Editing a nanobody against a helix-turn-helix regulator

The starting design is a nanobody of 126 residues that the prediction cannot seat on its target in any reliable way. The target is a helix-turn-helix transcriptional regulator from Actinomycetes, possibly a single domain of it. All structures and binding changes here come from a computational model assessing predicted interfaces, and none is measured.

Target sequence: MPHASPLERALAERLGLTLRTLREERGLTQEVVAQRSDISRQHLQLLEAGIARRQSREPSNPRIGTLVALAGTLGVPVAQLVDDVFGRQAG

Starting nanobody: QVQLQESGGGLVQAGGSLTLSCAVSGLTFSTYSMGWFRQAPGKEREFVAAIYRSGGYTYYTDSVKGRFTISRDNAKNTVFLQMNSLKPEDTAVYYCAAGARGVLGFRYFIEDLEYWGQGTQVTVSS

Backbone model:
Amino acid sequence: MPHASPLERALAERLGLTLRTLREERGLTQEVVAQRSDISRQHLQLLEAGIARRQSREPSNPRIGTLVALAGTLGVPVAQLVDDVFGRQAG
Amino acid sequence: QVQLQESGGGLVQAGGSLTLSCAVSGLTFSTYSMGWFRQAPGKEREFVAAIYRSGGYTYYTDSVKGRFTISRDNAKNTVFLQMNSLKPEDTAVYYCAAGARGVLGFRYFIEDLEYWGQGTQVTVSS
């Protein structure tokens, strides 16, 4: 199995923290957010933990469509979500 | 060459209002998210509010929600903090900061913030 880089792990953890923060600020449960985003609650739980699988604990790497759905559910522009997680300095 | 200059601080009675401004020069303001922090005597600097570079998203610490409003005017390269219903606990030096990320970076990734102002004192008397 390929090993995730330290950078890849860090980004997955930032995504998880970002998603959890946005959800908690809105007073929403994982169940509600997952249902509205058309993903399982287990999938959202793993995303918030920054992992793709419990056993291997590989860093999560969600599809663009999943990010779009979550951003819509959480009421933020996808661009802001991307900036909060993956953005670096402009320029 | 980049400058963040806060103004609008002062002494105000509890229950009063104050508007802080932060004028920004030396950077492309519209590409930066902006935020406010505060530091009370003997305490660590804490996050207050942030606003996304487009102005379309804001984020506040719990203790100021409903009382403080962050806004920005990209034509004037200025970010504002309207502070209403002030309490003695709001007494602090208030700093503006700039980062090229979204607004959660101001609370959770403070080390990524590039530029800081020198601060303006707000004192709320009982």
């Amino acid at each position: 199995m390929p090993h995730a880089s330290p950078l890849e792990r860090a980004l997955a953890e930032r995504l998880g923290l970002t998603l959890r923060t946005l959800r908690e600020e809105r007073g929403l449960t994982q169940e509600v957010v997952a249902q509205r985003s058309d993903i399982s609650r287990q999938h959202l739980q793993l995303l918030e933990a920054g992992i793709a699988r419990r056993q291997s604990r590989e860093p999560s790497n969600p599809r663009i469509g999943t990010l779009v759905a979550l951003a819509g559910t959480l009421g933020v522009p996808v661009a802001q979500l991307v900036d909060d997680v993956f953005g670096r300095q402009a320029g | 060459q980049v400058q963040l200059q806060e103004s609008g601080g002062g002494l105000v009675q509890a229950g009063g209002s104050l508007t802080l401004s932060c004028a920004v020069s030396g950077l492309t303001f519209s590409t930066y998210s902006m935020g406010w922090f505060r530091q009370a005597p003997g305490k660590e600097r804490e996050f207050v509010a942030a606003i996304y570079r487009s102005g379309g998203y804001t984020y506040y610490t719990d203790s100021v929600k409903g009382r403080f409003t962050i806004s920005r005017d990209n034509a004037k390269n200025t970010v504002f903090l309207q502070m209403n219903s002030l309490k003695p606990e709001d007494t602090a030096v208030y700093y503006c900061a700039a980062g090229a990320r979204g607004v959660l970076g101001f609370r959770y990734f403070i080390e990524d913030l590039e530029y800081w102002g020198q601060g303006t004192q707000v004192t709320v008397s009982s």

Residues are numbered sequentially along each chain, without an antibody numbering scheme. Every edit is made in the binder, and each variant is compared with the parent sequence, meaning the best design so far.

The first variant, Y108R, replaces an aromatic ring in the binder's CDR3 loop with a positive side chain. With the pose unsettled, Y108 has no known partner. The predicted effect on binding is neutral. The pose remains uncertain, and the edit is not kept.

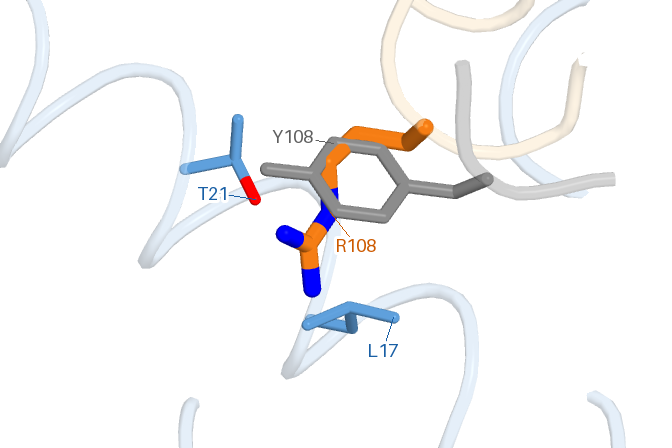
Y108R beside target L17 and T21, with the old side chain in gray, the new one in orange and target residues in blue. These views use one predicted model apiece and draw its polar contacts as dashes; the description keeps to bonds found in a majority of the models.

G102Y puts a large ring on a CDR3 glycine, which likewise has no assignable contacts. On the prediction, I'd call it a loser for binding. There is still no dependable pose, and so no contact to explain the decline.

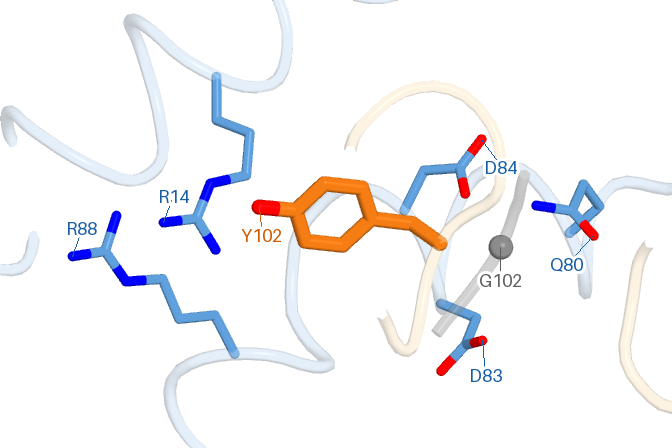
G102Y with target R14, Q80, D83, D84 and R88.

G102A adds only a methyl group to the same glycine. This variant is predicted to engage the target less strongly than the parent sequence, and it too is dropped. The pose stays unresolved, but a penalty for so small an addition suggests that the loop needs glycine's compactness or backbone freedom.

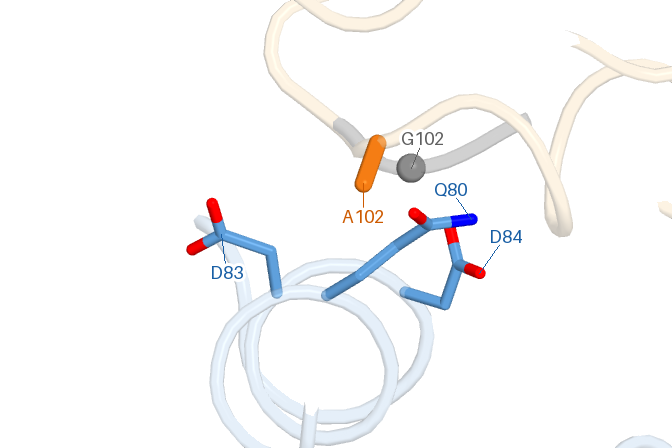
G102A with target Q80, D83 and D84.

E114D shortens an acidic CDR3 residue, again without a known partner, while preserving its charge. The result: no real change in predicted binding. D114 makes no consistent contact with the target, and the parent sequence stands.

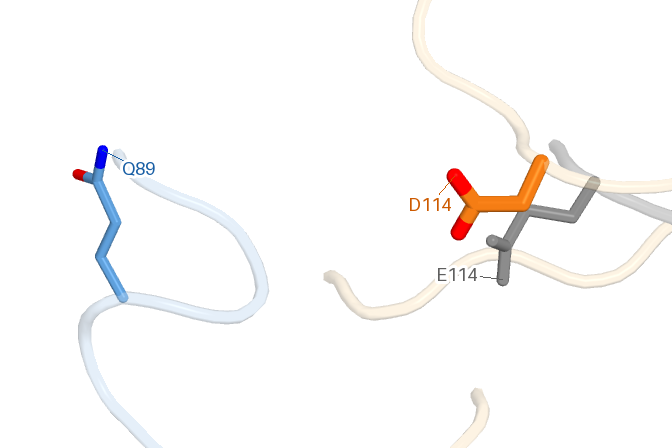
E114D with target Q89.

L104T exchanges a CDR3 leucine, whose contacts are also undefined, for a smaller residue with a hydroxyl group. The model makes this likely a better binder than the parent sequence, and it is carried forward. An interface can now be read. The threonine side chain hydrogen-bonds to target Q80 and D84, and its backbone also bonds to D84. A hydroxyl suits these amide and carboxylate partners on a target helix, and it plausibly anchors the loop.

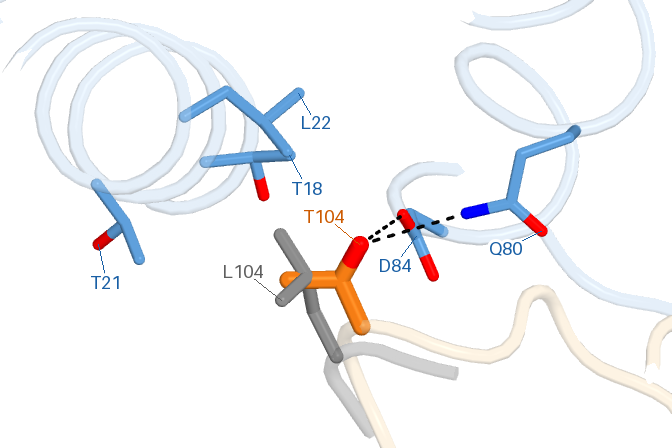
L104T with target T18, T21, L22, Q80 and D84.

R101Y changes a CDR3 arginine that rests against target G87 and lies near the like charge of target R14. The model expects binding to fall. Y101 still touches G87, but binder A100 loses its contact with target R88. Any relief from charge repulsion is apparently outweighed, and the edit is set aside.

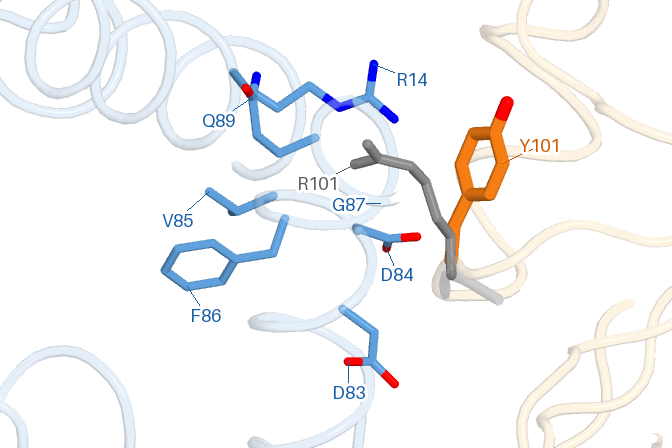
R101Y with target R14, D83, D84, G87 and nearby residues.

R101Y+G105A repeats that edit and adds a methyl at binder G105, whose backbone hydrogen-bonds to target D84. The predicted effect on binding is an improvement, and both edits join the parent sequence. A105 preserves the backbone bond, and Y101 lies against target G87 and R88, although binder A100 again loses R88. Since R101Y alone scores as a loss, alanine makes the difference in this background, perhaps by stiffening the loop. Whether it would help without the tyrosine is untested.

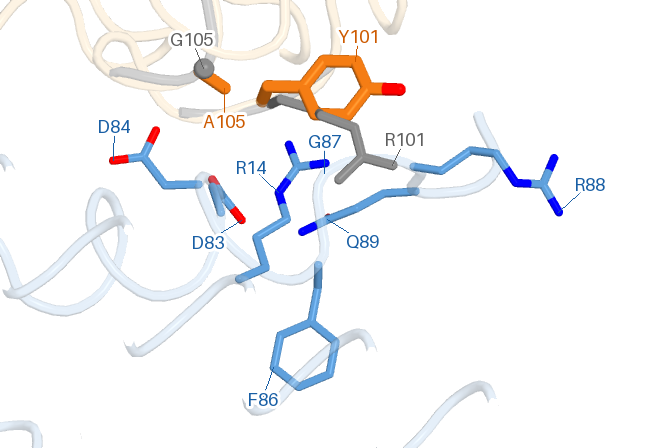
R101Y+G105A with target R14, D84, G87, R88 and nearby residues.

V103L lengthens a CDR3 residue whose backbone hydrogen-bonds to target Q80 and D84. I'd call it a heavy loser for predicted binding. L103 leans on Q80, but its backbone bonds disappear, as does the bond from binder T104 to Q80. New contacts from binder Y52, A100 and G102 do not compensate. Valine branches close to the backbone and may hold a loop shape that leucine disturbs, so it stays.

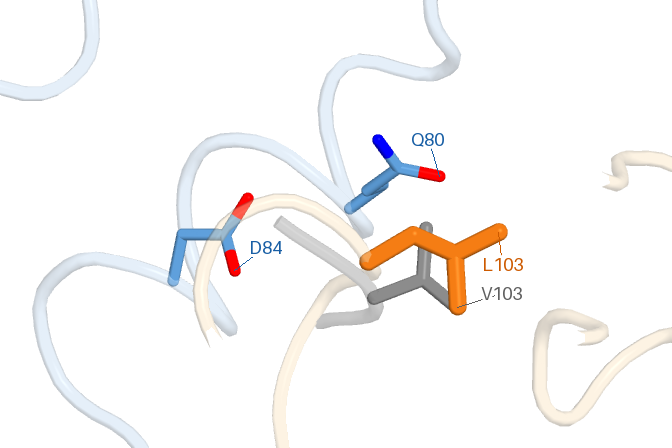
V103L with target Q80 and D84.

Y59W enlarges a CDR2 tyrosine that lies against target E25 and hydrogen-bonds to it. This variant is modelled as engaging the target less strongly than the parent sequence and is discarded. Tryptophan retains a bond to E25 and also reaches target T21. Elsewhere, however, binder Y57 leaves target P77, binder T104 loses its bond to Q80, and binder R53 approaches the like charge of target R88. The larger ring seems to shift the whole binder, at a cost that the local gain cannot repay.

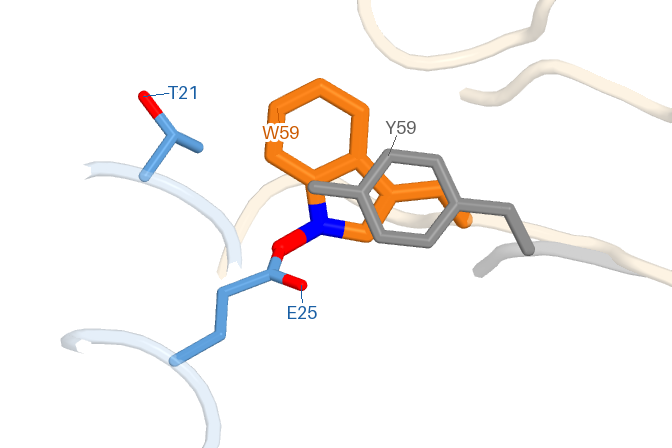
Y59W with target T21 and E25.

T104L restores the original leucine in place of the threonine that hydrogen-bonds to target Q80 and D84. The result: a far worse binder in the prediction, so threonine remains. Leucine keeps the backbone bond to D84 and nestles against target T18, T21 and L22, but its side chain cannot form hydrogen bonds. Binder Y108 also loses its bond to target E25. Together with L104T, this suggests that a small polar group is worth more here than extra nonpolar contact.

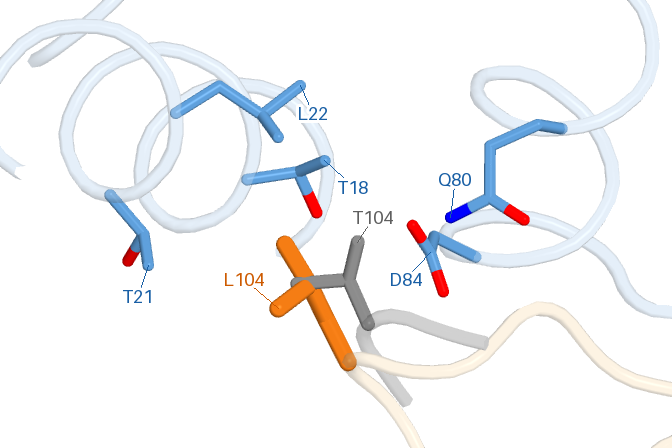
T104L with target T18, T21, L22, Q80 and D84.

F109Y adds a hydroxyl to a CDR3 ring that rests on target R14 and L17. Its computed binding is likely on par with that of the parent sequence, which keeps phenylalanine. Tyrosine touches the same residues and gains no hydrogen bond, so the ring itself probably does the work.

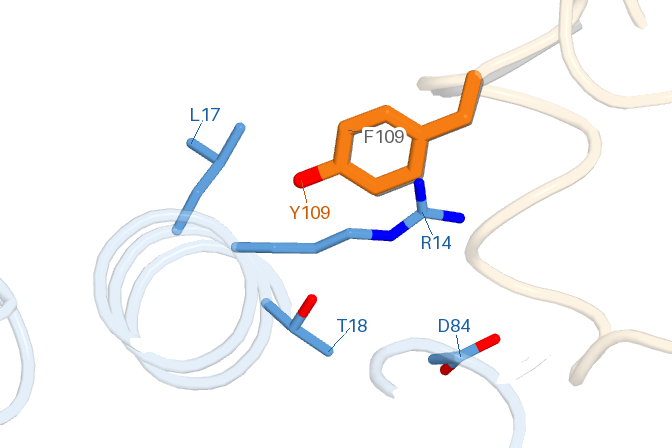
F109Y with target R14, L17, T18 and D84.

Y57N shrinks a CDR2 tyrosine that hydrogen-bonds to target R26 and covers target V76, P77 and Q80. The model expects binding to fall, and the edit is not retained. Asparagine touches and bonds to Q80 but gives up R26, V76 and P77. Nearby contacts rearrange, with binder Y59 losing its hydrogen bond to target E25. A short amide apparently cannot replace a ring that both covers the nonpolar target loop and reaches the arginine.

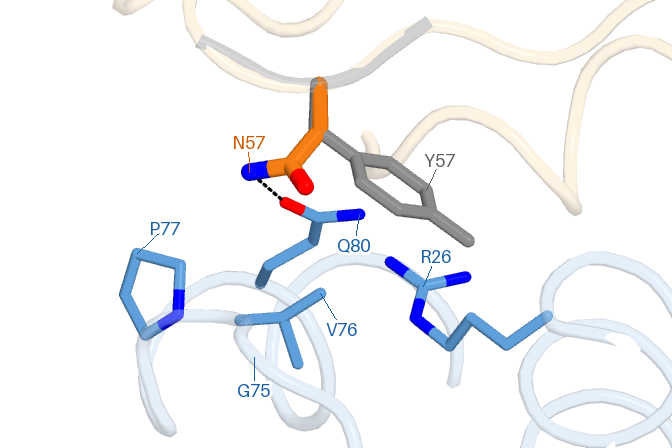
Y57N with target R26, V76, P77 and Q80, the old binder laid onto the new pose.

G102Y is tried again in the present parent sequence, where the glycine's backbone hydrogen-bonds to the backbone of target D83. The predicted effect on binding is a large reduction. The model can no longer place the binder reliably. A backbone that comes this close to the target helix probably leaves little room for a side chain, which fits the earlier results with tyrosine and alanine.

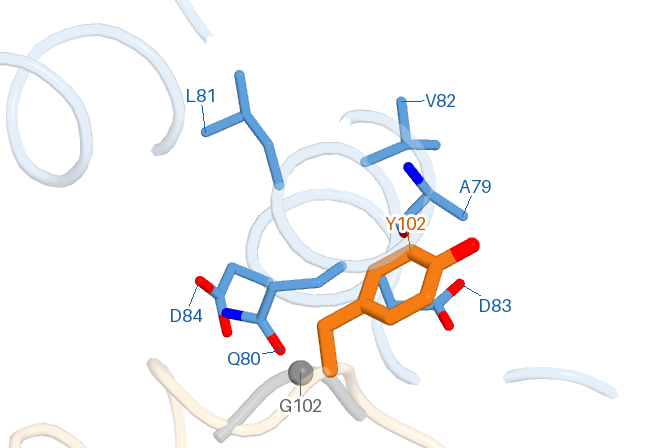
G102Y with target residues A79 through D84, the variant laid onto the earlier design's pose.

G102F+Y108F puts a nonpolar ring on that glycine and removes the hydroxyl from binder Y108, which touches target T21 and hydrogen-bonds to target E25. Going by the model, I'd call the pair a heavy loser, and neither edit is kept. The pose again becomes uncertain. The other edits at binder position 102 make G102F the natural suspect, but this variant does not separate it from Y108F.

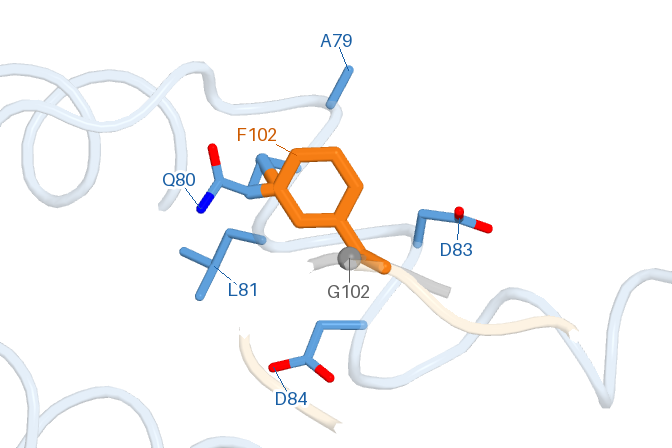
G102F with target A79, Q80, L81, D83 and D84.

Y108L replaces that same tyrosine, with its contacts to target T21 and E25, by a branched aliphatic residue. This variant is predicted to engage the target far more strongly and becomes the parent sequence. Leucine gives up the bond to E25 and settles against target L17, T18 and T21. Binder T104 now also touches target T18, and binder A105 meets target D84. The leucine side chain and threonine methyl groups on this helix offer a nonpolar patch, which the smaller residue probably fits more closely. Arginine made no difference at this position, though it was tried before the pose had settled.

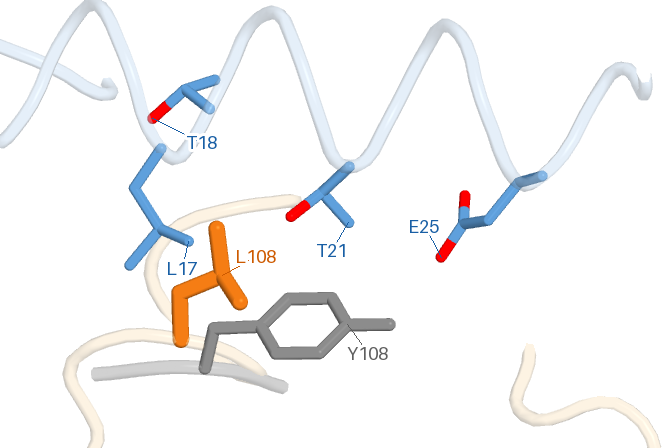
Y108L with target L17, T18, T21 and E25.

Y52M+Y59I replaces two CDR2 tyrosines with nonpolar residues. Y52 lies against target Q80 and D83 and hydrogen-bonds to D83 and to the backbone of target A79 and Q80, while Y59 touches and bonds to target E25. The result: a far worse predicted binder, which is discarded. M52 touches A79 and Q80 without hydrogen bonds, and I59 finds no lasting partner. Binder A105 and L108 also lose some packing. The missing polar contacts are a likely cause, but the loss cannot be divided between the edits.

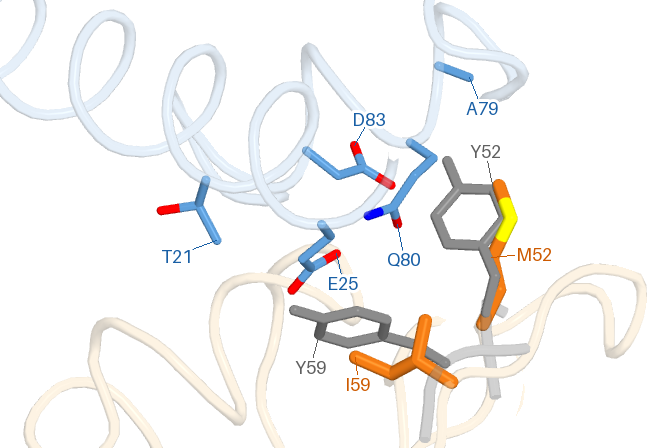
Y52M+Y59I with target T21, E25, A79, Q80 and D83.

The best design overall carries R101Y+L104T+G105A+Y108L. It is predicted to bind far better than the starting design, and its interface is modelled with confidence.

Final nanobody: QVQLQESGGGLVQAGGSLTLSCAVSGLTFSTYSMGWFRQAPGKEREFVAAIYRSGGYTYYTDSVKGRFTISRDNAKNTVFLQMNSLKPEDTAVYYCAAGAYGVTAFRLFIEDLEYWGQGTQVTVSS

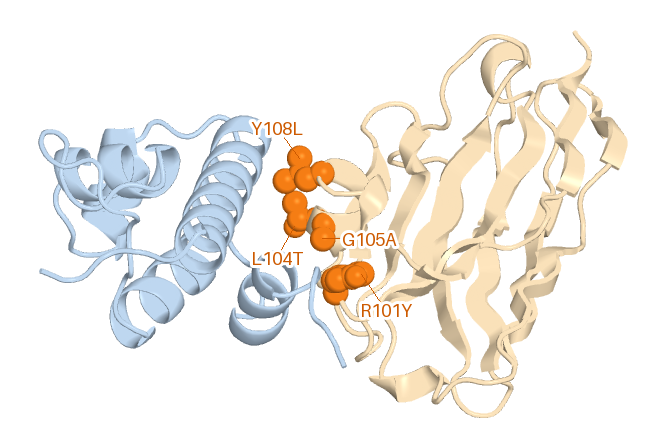
The final complex, with the target in pale blue, the binder in pale orange and side chains that differ from the start as orange spheres.

The predictions favor a binder that lays its CDR3 backbone against target Q80, D83 and D84. This calls for glycine at binder position 102, valine at 103 and a small hydroxyl-bearing residue, threonine, at 104. Alanine at 105 is favored alongside tyrosine at 101. On the helix carrying target R14, L17, T18 and T21, the model prefers nonpolar packing, with leucine at binder position 108 and either phenylalanine or tyrosine at 109.

In CDR2, the predictions favor keeping the tyrosines at 52, 57 and 59, which combine ring contact with hydrogen bonds to target D83, R26 and E25 respectively, though Y52 was only changed together with Y59. Modelled salt bridges join binder R53 to target D83, binder R107 to target E25 and binder D112 to target R14, but no variant tests their value. The changes to avoid, by these predictions, are a side chain at binder position 102, leucine at 103 or 104, extra bulk at 59, and the loss of CDR2 rings and their hydroxyls.